# Changes across the heavy-chain and light-chain loops of an antibody Fv against a DNA-binding protein from Anaerolineae

Target, DNA-binding protein: MPMHKNEDLHDCLTAVLTAQEAATLWGLSRNAVSDACRRGALRGRKSEKTWLVTVLDMLVYQRGRYWPDSIPDEIRPALDQAIAFMKDAE

Starting binder, antibody Fv (VH and VL): VH: EVQLLESGGGLEQPGGSLRLSCVVSGFTISDYSMNWVRQAPGKGLEWVAIILLFGGYTYHADSVKGRFTISRDDSKNTLFLQMNNLRAEDTAVYYCTTDRSIFNPDDKPFWGQGTLVTVSS VL: DIVMTQSPLSLPVSPGEPASISCRSTQSLLTNGKNNLDWYLQKPGQSPQLLIYLVSKRASGVPDRFSGSGSGTYFTLKISRVEAEDFGVYYCVQNSPDSDTFGQGTKLEIK

In silico complex, binder last:
């Protein structure tokens, strides 16, 4: 996914993924992502048969130990901004 | 510059409780996921718990799940470990440490000097 | 649960000699082409410090005589020439999103 501007970077970080899409980006099984959501380890919302998660929630869940190749390093400053925004929202 | 100071360790009986504190200076803990790691005397390291950067998410090792609770008070720059129903195998030095930075993965985690918890009958 | 097993548990070495420490996991650590495996050193009387992350990447300030390799279930830390400050206990650790597991440690000690 190409990044265009700070707003586009922020939208990427808050973009919603299905469990399968998140699994593909992070090289996990879909069950690993959905099980994490069920345990409350990964923030998500269930819609029908699938869990929905954000890019930012996946980055935090991975504890900064793994960046998927498809998320550009240039989004790191926008990550700081998105984290601050989420802290204000509680 | 950077300092993580653990306190609250001591001698306790099995079944008792202790609350560990880790007061941090030199950085803001709200920017980090935070861990407790323990080391029994003469033994290796054992991860105990993590509290994530935000969202209130916590994870505990199976050996302490249901007995220990990690928490944080970002306004006091302090990490906590509530330890209930203590057992002899909980005897260890307890370290407060940052998780690796999600911003700069090259940076080493910060570690405290540890506080000793002894559980004996 | 993932178990991490180190070998050897004790490694006597003279300064200037190479050293090699292995770490084996009961499950593959491979995720999206990368393995979540770190190495720590705990020098006598000190807190642990990170040496290597993601199998082979050196943390800040770690000299290039330290190298890590491996994939899946078998990993190796090598020191090309042991220096006096390298003695202590080395731990591998697997990092999953909701838990960490340390190996039992390898004591690198003067021969």
């Amino acid at each position: 996914m190409p990044m265009h501007k700070n707003e586009d970077l922020h939208d990427c970080l808050t973009a919603v993924l299905t469990a399968q899409e998140a699994a593909t980006l992070w090289g996990l099984s879909r069950n690993a992502v959905s099980d994490a959501c069920r345990r409350g380890a990964l923030r998500g919302r269930k819609s029908e048969k699938t869990w929905l998660v954000t890019v930012l929630d996946m980055l935090v869940y991975q504890r900064g130990r793994y960046w998927p190749d498809s998320i550009p390093d240039e989004i790191r400053p926008a990550l700081d901004q998105a984290i601050a925004f989420m802290k204000d929202a509680e | 510059e950077v300092q993580l100071l653990e306190s609250g360790g001591g001698l306790e009986q099995p079944g008792g409780s202790l609350r560990l504190s880790c007061v941090v200076s030199g950085f803001t803990i709200s920017d980090y996921s935070m861990n407790w790691v323990r080391q029994a005397p003469g033994k290796g390291l054992e991860w105990v718990a993590i509290i994530l950067l935000f969202g209130g998410y916590t994870y505990h090792a199976d050996s302490v799940k249901g007995r220990f609770t990690i928490s944080r008070d970002d306004s006091k720059n302090t990490l906590f470990l509530q330890m209930n129903n203590l057992r002899a195998e909980d005897t260890a030095v307890y370290y407060c440490t940052t998780d690796r930075s999600i911003f700069n993965p090259d940076d080493k985690p910060f570690w405290g000097q540890g506080t000793l918890v002894t559980v004996s009958s | 649960d993932i178990v991490m097993t180190q070998s050897p548990l004790s490694l006597p070495v003279s300064p200037g000699e190479p050293a090699s420490i292995s770490c084996r996991s009961t499950q593959s650590l491979l995720t999206n082409g990368k393995n979540n495996l770190d190495w720590y050193l705990q020098k006598p009387g000190q807190s642990p410090q990170l040496l290597i992350y993601l199998v082979s990447k050196r943390a800040s300030g770690v000299p290039d005589r330290f190298s890590g390799s491996g994939s899946g279930t078998y990993f190796t830390l090598k020191i090309s020439r042991v220096e006096a400050e390298d003695f202590g206990v080395y731990y591998c650790v697997q990092n999953s999103p909701d838990s960490d597991t340390f190996g039992q440690g390898t004591k690198l000690e003067i021969k």

All structures and binding effects described here were computed; none was measured at the bench. Residues are numbered sequentially along each chain as shown.

## The CDR-L3 tip and the CDR-H2 turn

The first mutant was made from the starting design, which served as the first incumbent, and carried light-chain S99->F in CDR-L3. The old serine made only marginal contact with target R63. The predicted consequence for complex formation with the target was a gain, and F99 was carried forward. F99 itself still only grazed R63, while neighbouring light-chain D98 now also lay against target A41. The contacts at position 99 therefore do not explain the gain.

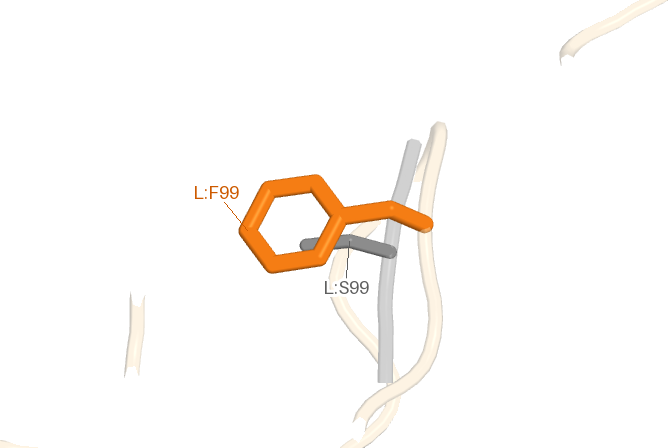
Close-up of light-chain S99->F, with the old side chain in gray and the new one in orange; no target residue (blue) is close enough to be drawn. Only one of the repeated predictions is pictured each time, with dashes for its possible hydrogen bonds; the text follows the consensus of the predictions, so the two can differ.

The next mutant carried heavy-chain G55->N in CDR-H2. G55 has no side chain, and it touched target R43 and E90 only lightly. The N55 variant of the binder was predicted to gain affinity, and it became the incumbent. N55 packed against target R43 and hydrogen-bonded to target D57. A plausible reason is that the amide gave this turn a polar group to offer the acidic D57, which glycine could not do.

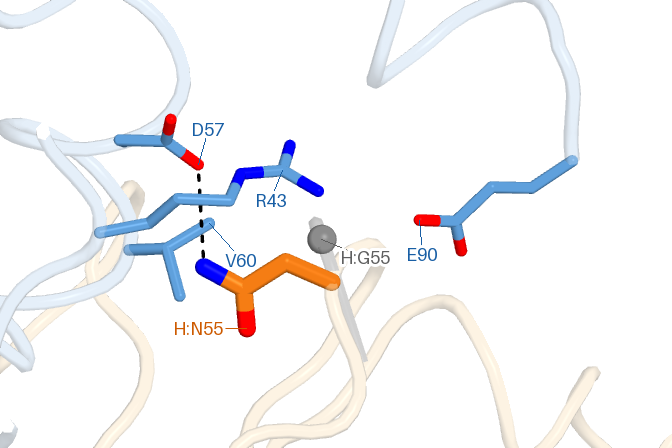
Close-up of heavy-chain G55->N, with target R43, D57, V60 and E90 drawn.

The same position was then changed again, with heavy-chain N55->D. The outgoing asparagine held the contacts with target R43 and D57 just described. Introduced into this binder, N55->D was predicted to be a severe setback for binding, and N55 stayed. The model gave no trustworthy placement for D55, so its contacts cannot be read. Repulsion between two acids, D55 and target D57, is the likely problem, even with R43 nearby.

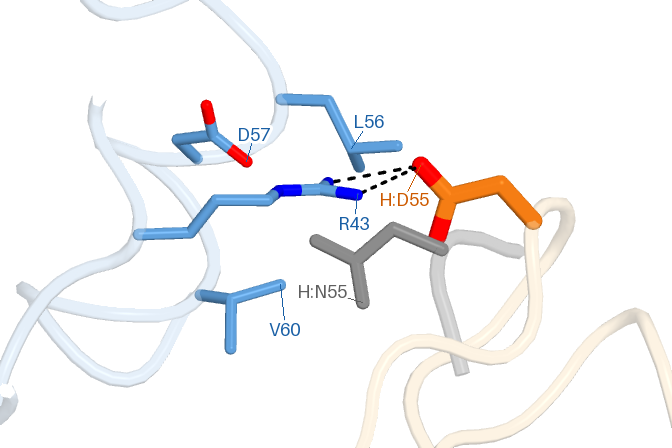
Close-up of heavy-chain N55->D, with target R43, L56, D57 and V60 drawn.

## Across CDR-H1, CDR-H2 and CDR-L3

This mutant combined three changes: heavy-chain N35->G in CDR-H1, heavy-chain I50->K in CDR-H2 and light-chain D98->S in CDR-L3. N35 touched target R63 slightly, I50 packed against R63, and D98 formed a salt bridge with target R39 and lay against A41. The predicted consequence for complex formation was a large loss, and the incumbent was retained. None of the three new residues was placed reliably. Removing an acid near R39 while adding a lysine near R63 probably suited this basic surface poorly, but the trial cannot divide the blame.

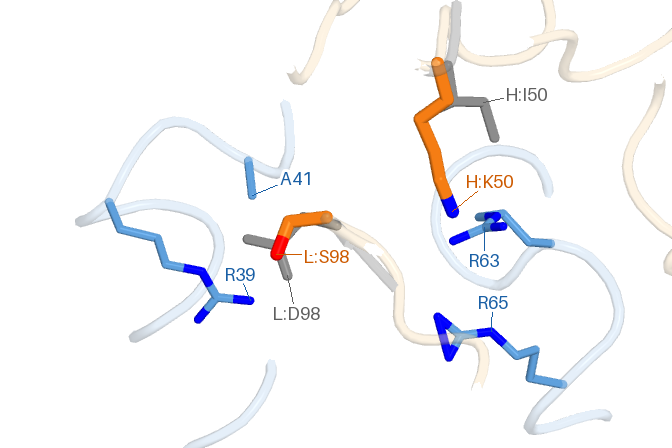
Close-up of light-chain D98->S and heavy-chain I50->K, laid onto the earlier design's pose, with target R39, A41, R63 and R65 drawn.

## The centre of CDR-H3

Heavy-chain I102->E replaced a hydrophobic residue that packed on target R63 and G64. The E102 variant of the binder was predicted to lose affinity, and I102 was kept. E102 did gain a salt bridge with target R76, but the hydrogen bond between heavy-chain N55 and target D57 disappeared. The new ion pair seemingly did not repay the loss of nonpolar packing and of that hydrogen bond.

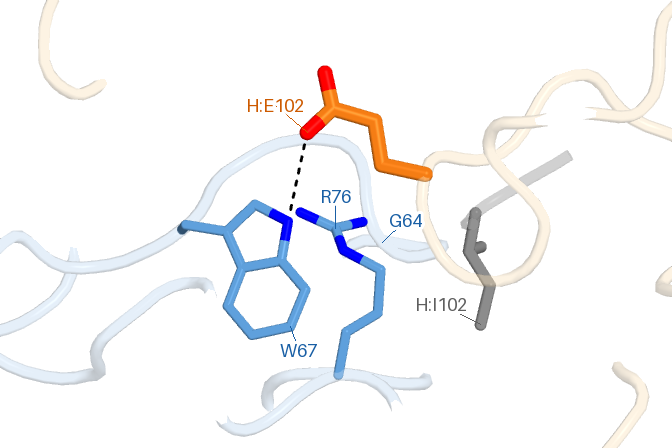
Close-up of heavy-chain I102->E, with the old binder laid onto the new pose and target G64, W67 and R76 drawn.

## CDR-H2 together with CDR-L3 and CDR-H3

Three changes came together in the following mutant: heavy-chain F54->Y, light-chain N95->L and light-chain D98->E. F54 packed on target L56 and M86, N95 packed on R65, and D98 held its salt bridge with R39 and its contact with A41. Introduced into this binder, the trio was predicted to be an improvement for binding, and all three changes were carried forward. Y54 now packed on R43 and L56, and L95 still lay against R65. E98 kept the R39 salt bridge and the A41 contact, and added packing and a hydrogen bond to Y61. Light-chain N32 also came to pack on W26. The longer acid at position 98 may have helped by reaching Y61, though the gain belongs to the set.

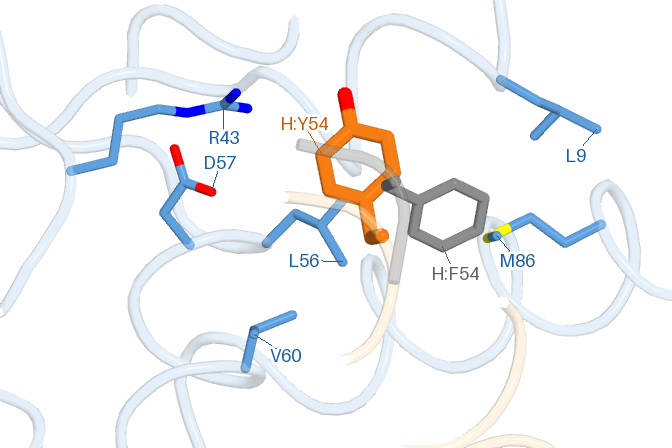
Close-up of heavy-chain F54->Y, with target L9, R43, L56, D57, V60 and M86 drawn.

Two heavy-chain changes followed in one mutant: L52->K in CDR-H2 and F103->V in CDR-H3. L52 packed on target V60, and F103 on I83. The predicted consequence for complex formation was a gain, and both changes entered the incumbent. K52 packed on V60 and R63, and its side chain hydrogen-bonded to the backbone of Y61. V103 moved its packing to P77 and L79. Heavy-chain I50 lost its packing on R63, and light-chain E98 its packing on A41. The new polar contact from K52 may have outweighed these losses, but the two changes were not separated.

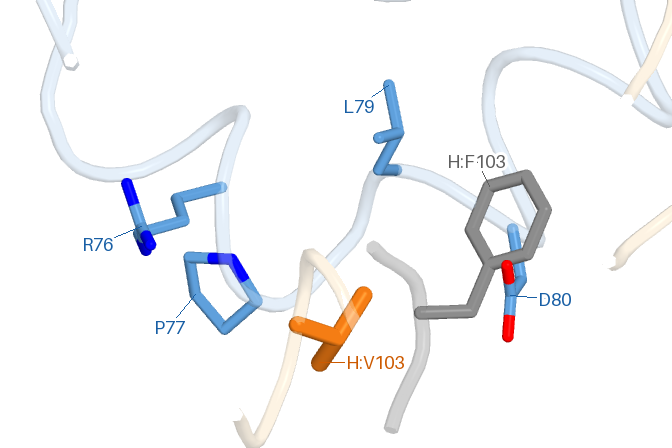
Close-up of heavy-chain F103->V, with the old binder laid onto the new pose and target R76, P77, L79 and D80 drawn.

## CDR-L3 and its CDR-L1 neighbours

The next mutant paired light-chain E98->S with light-chain F99->Y. E98 contributed the salt bridge with target R39 and both contacts with Y61, whereas F99 only skimmed R63. The S98/Y99 variant of the binder was predicted to lose affinity heavily, and the incumbent stood. S98 had no lasting contact with the target, and Y99 touched R63 as slightly as F99 had. Heavy-chain K52 gained a hydrogen bond to the backbone of V60. The missing negative charge opposite R39 is the likeliest cause, although Y99 was present too.

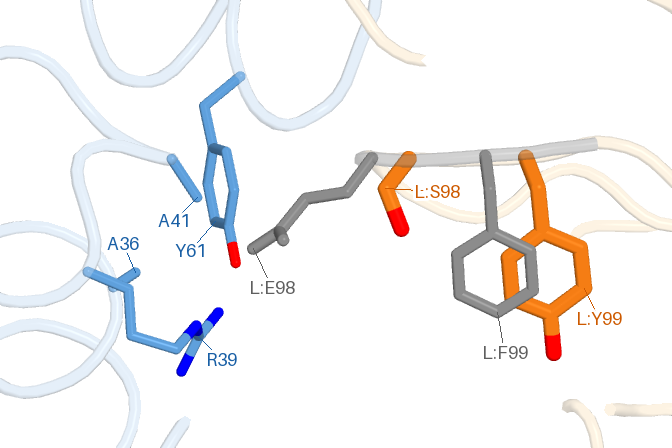
Close-up of light-chain E98->S and F99->Y, with target R39, A41, A36 and Y61 drawn.

Light-chain E98->S then returned in a mutant with light-chain K34->Y and D100->T. K34 made slight contact with target R65 and Y66, E98 held R39 and Y61, and D100 formed a salt bridge with R63. Introduced into this binder, the three changes were predicted to be a serious setback for binding, and none was kept. Y34 packed on R65 and Y66, and T100 hydrogen-bonded to R63, but S98 again lacked a steady partner. The whole pose shifted, and heavy-chain S30 and D31 lost their contacts with K87. Removing two acids that faced arginines probably weakened the charge match, though the shares cannot be assigned.

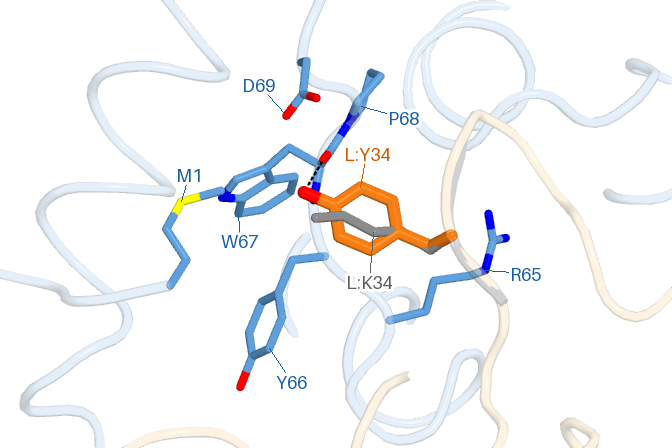
Close-up of light-chain K34->Y, with the old binder laid onto the new pose and target M1, R65, Y66, W67, P68 and D69 drawn.

In CDR-L1, light-chain T31->I replaced a threonine with faint contacts to target W26, G27, L28 and R65. The predicted consequence for complex formation was no clear difference, and T31 remained. I31 touched W26, G27 and L28 just as faintly. Elsewhere, heavy-chain R100 came to pack on R65, and the salt bridge between heavy-chain D31 and K87 was lost. Position 31 probably lies too far out for its polarity to matter much.

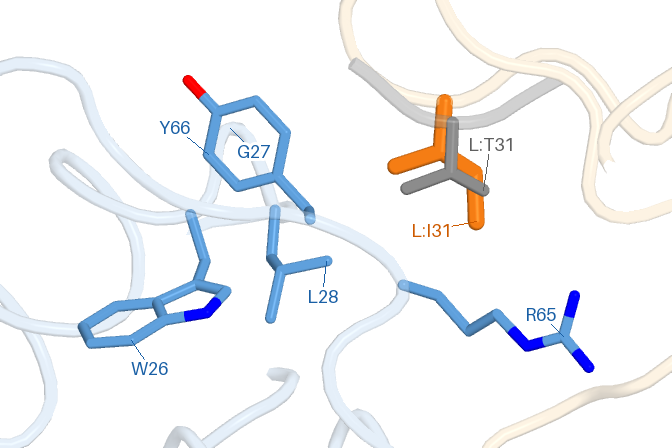
Close-up of light-chain T31->I, with target W26, G27, L28, R65 and Y66 drawn.

## CDR-H2 packing and the CDR-L3 tip

Heavy-chain L53->F enlarged a side chain that packed on target V60. The F53 variant of the binder was predicted to keep its affinity, so L53 stayed in the incumbent. F53 reached V60, R63, L79 and I83, while heavy-chain I50 packed on R63 and Y54 on V60. The backbone hydrogen bond from heavy-chain I102 to R76 was lost, which may have offset the added packing.

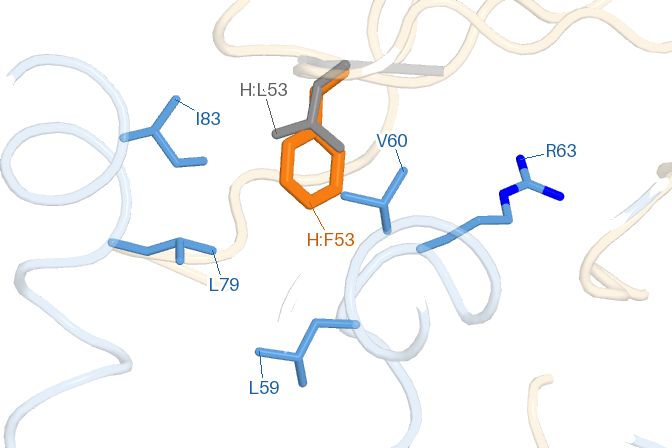
Close-up of heavy-chain L53->F, with target L59, V60, R63, L79 and I83 drawn.

Light-chain F99->S restored the original serine at a position that barely met target R63. Introduced into this binder, it was predicted to be a neutral change for binding, and F99 was retained. S99 made a backbone hydrogen bond to R63. The earlier advantage of F99 was thus not evident in the altered surroundings, and the contacts do not say why.

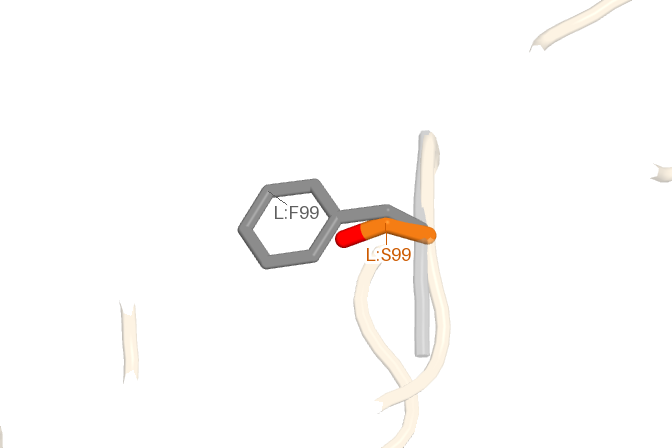
Close-up of light-chain F99->S; no target residue is close enough to be drawn.

## Charge at heavy-chain position 52

Heavy-chain K52->E reversed the charge of a lysine that packed on target V60 and R63 and hydrogen-bonded to the backbone of Y61. The predicted consequence for complex formation was a loss, and K52 was kept. E52 packed only on V60. Heavy-chain N55 lost its hydrogen bond to D57 and light-chain N32 its packing on Y66, while light-chain N36 gained packing on Y66. Losing the polar contact with Y61 is the likely cause.

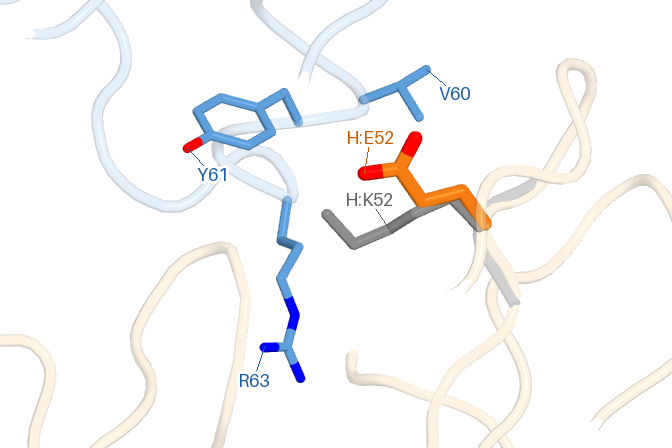
Close-up of heavy-chain K52->E, with target V60, Y61 and R63 drawn.

Heavy-chain K52->H tested a shorter, aromatic side chain against the same lysine contacts with target V60, R63 and Y61. The H52 variant of the binder was predicted to lose affinity, and K52 again remained. H52 still packed on V60 and R63 but did not hydrogen-bond to Y61. Heavy-chain Y54 also lost its hydrogen bond to E90, while light-chain E98 gained packing on A41. Histidine was probably too short to replace the lysine's reach.

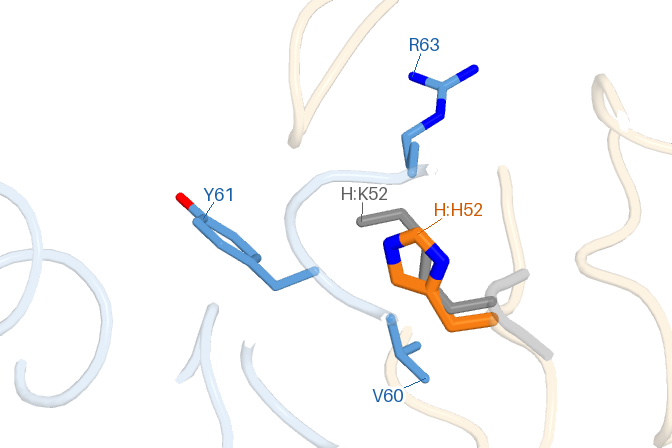
Close-up of heavy-chain K52->H, with target V60, Y61 and R63 drawn.

## Acid length in CDR-L3

Light-chain E98->D shortened the acid that paired with target R39 and also packed on and hydrogen-bonded to Y61. Introduced into this binder, it was predicted to be a major setback for binding, and E98 stayed. D98 preserved the R39 salt bridge but lost both contacts with Y61. Heavy-chain Y59 also lost its hydrogen bond to the backbone of A41, and light-chain L95 its packing on R63. The shorter side chain probably could not serve R39 and Y61 together.

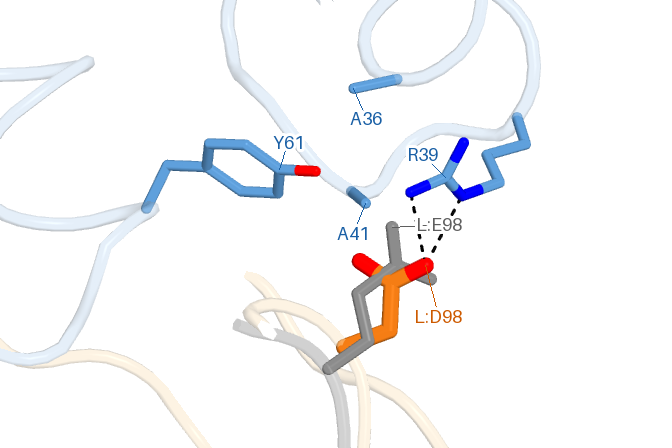
Close-up of light-chain E98->D, with target A36, R39, A41 and Y61 drawn.

## CDR-H2, CDR-H3 and CDR-L3 combined

This mutant carried heavy-chain Y57->S, heavy-chain I102->V and light-chain P97->K. Y57 packed on target A41, L42 and R43. I102 packed on R63, G64 and L79, with a backbone hydrogen bond to R76, and P97 packed on Y61 and R65. The predicted consequence for complex formation was a large loss, and the incumbent was unchanged. No new residue could be placed with confidence. Less packing from S57 and a lysine brought near R65 are plausible causes, but they were not tested apart.

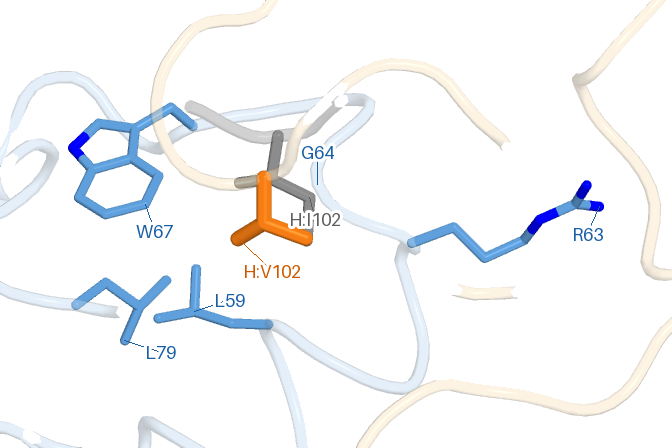
Close-up of heavy-chain I102->V, with target L59, R63, G64, W67 and L79 drawn.

## The CDR-L1 edge

Light-chain N32->S trimmed a residue that packed on target W26, G27 and Y66. The S32 variant of the binder was predicted to keep its affinity, and N32 was left in place. S32 hydrogen-bonded to the backbone of W26 and G27 and still packed on Y66. The small polar side chain probably compensated for the lost packing.

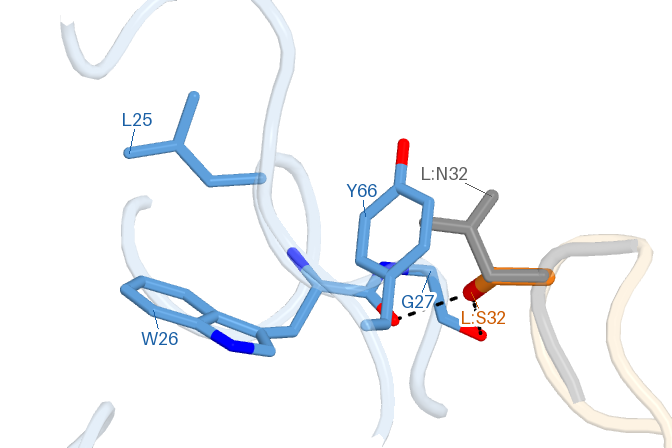
Close-up of light-chain N32->S, with target L25, W26, G27 and Y66 drawn.

The best design overall was therefore the incumbent formed by heavy-chain L52->K and F103->V, on top of heavy-chain G55->N and F54->Y and light-chain S99->F, N95->L and D98->E. It was predicted to bind far better than the starting design, with moderate confidence in its modelled interface.

Final binder (VH and VL): VH: EVQLLESGGGLEQPGGSLRLSCVVSGFTISDYSMNWVRQAPGKGLEWVAIIKLYNGYTYHADSVKGRFTISRDDSKNTLFLQMNNLRAEDTAVYYCTTDRSIVNPDDKPFWGQGTLVTVSS VL: DIVMTQSPLSLPVSPGEPASISCRSTQSLLTNGKNNLDWYLQKPGQSPQLLIYLVSKRASGVPDRFSGSGSGTYFTLKISRVEAEDFGVYYCVQLSPEFDTFGQGTKLEIK

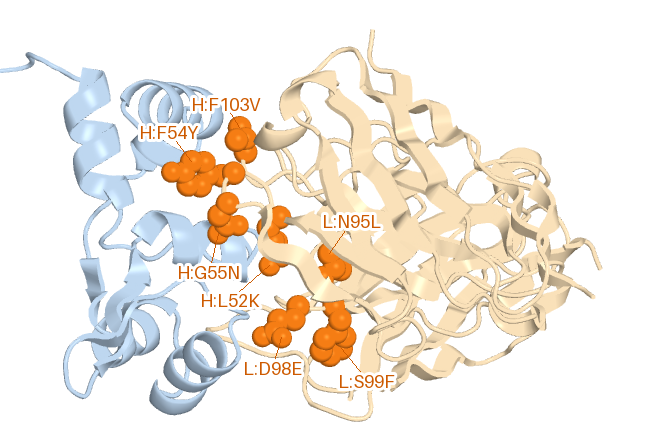
The whole final complex, with the target in pale blue, the binder in pale orange and the side chains that differ from the start as orange spheres.

## What this target wants from a binder

The predictions favored a binder that met a basic surface with well-placed acids and filled the spaces between with packing. Light-chain position 98 was the clearest case. Glutamate suited it, reaching both target R39 and Y61. Aspartate alone was much worse in the later incumbent, and serine appeared only in combinations that failed. Light-chain D100 and heavy-chain D99 both paired with R63 in the final model, but D100 was changed only in company and D99 not at all.

In CDR-H2, position 55 favored a neutral, polar asparagine beside target D57, over glycine and especially over aspartate. Position 52 favored a long lysine able to reach the backbone of Y61; glutamate and histidine each did worse. Position 53 accepted leucine or phenylalanine. Y54 arrived within a successful group, so its own value remains open.

In CDR-H3, I102 was favored over glutamate, even though the acid found R76. Valine there was tried only alongside other changes, and V103 likewise has no separate verdict. Light-chain positions 31 and 32 tolerated substitution, and position 99 gave mixed signals.

The predictions advise against placing an acid beside D57, shortening the acid opposite R39, or swapping nonpolar packing at I102 for charge. Adding lysine near R63 or R65 calls for caution rather than a ban: I50->K and P97->K sat in failed combinations, yet K52 served well where it had a backbone partner.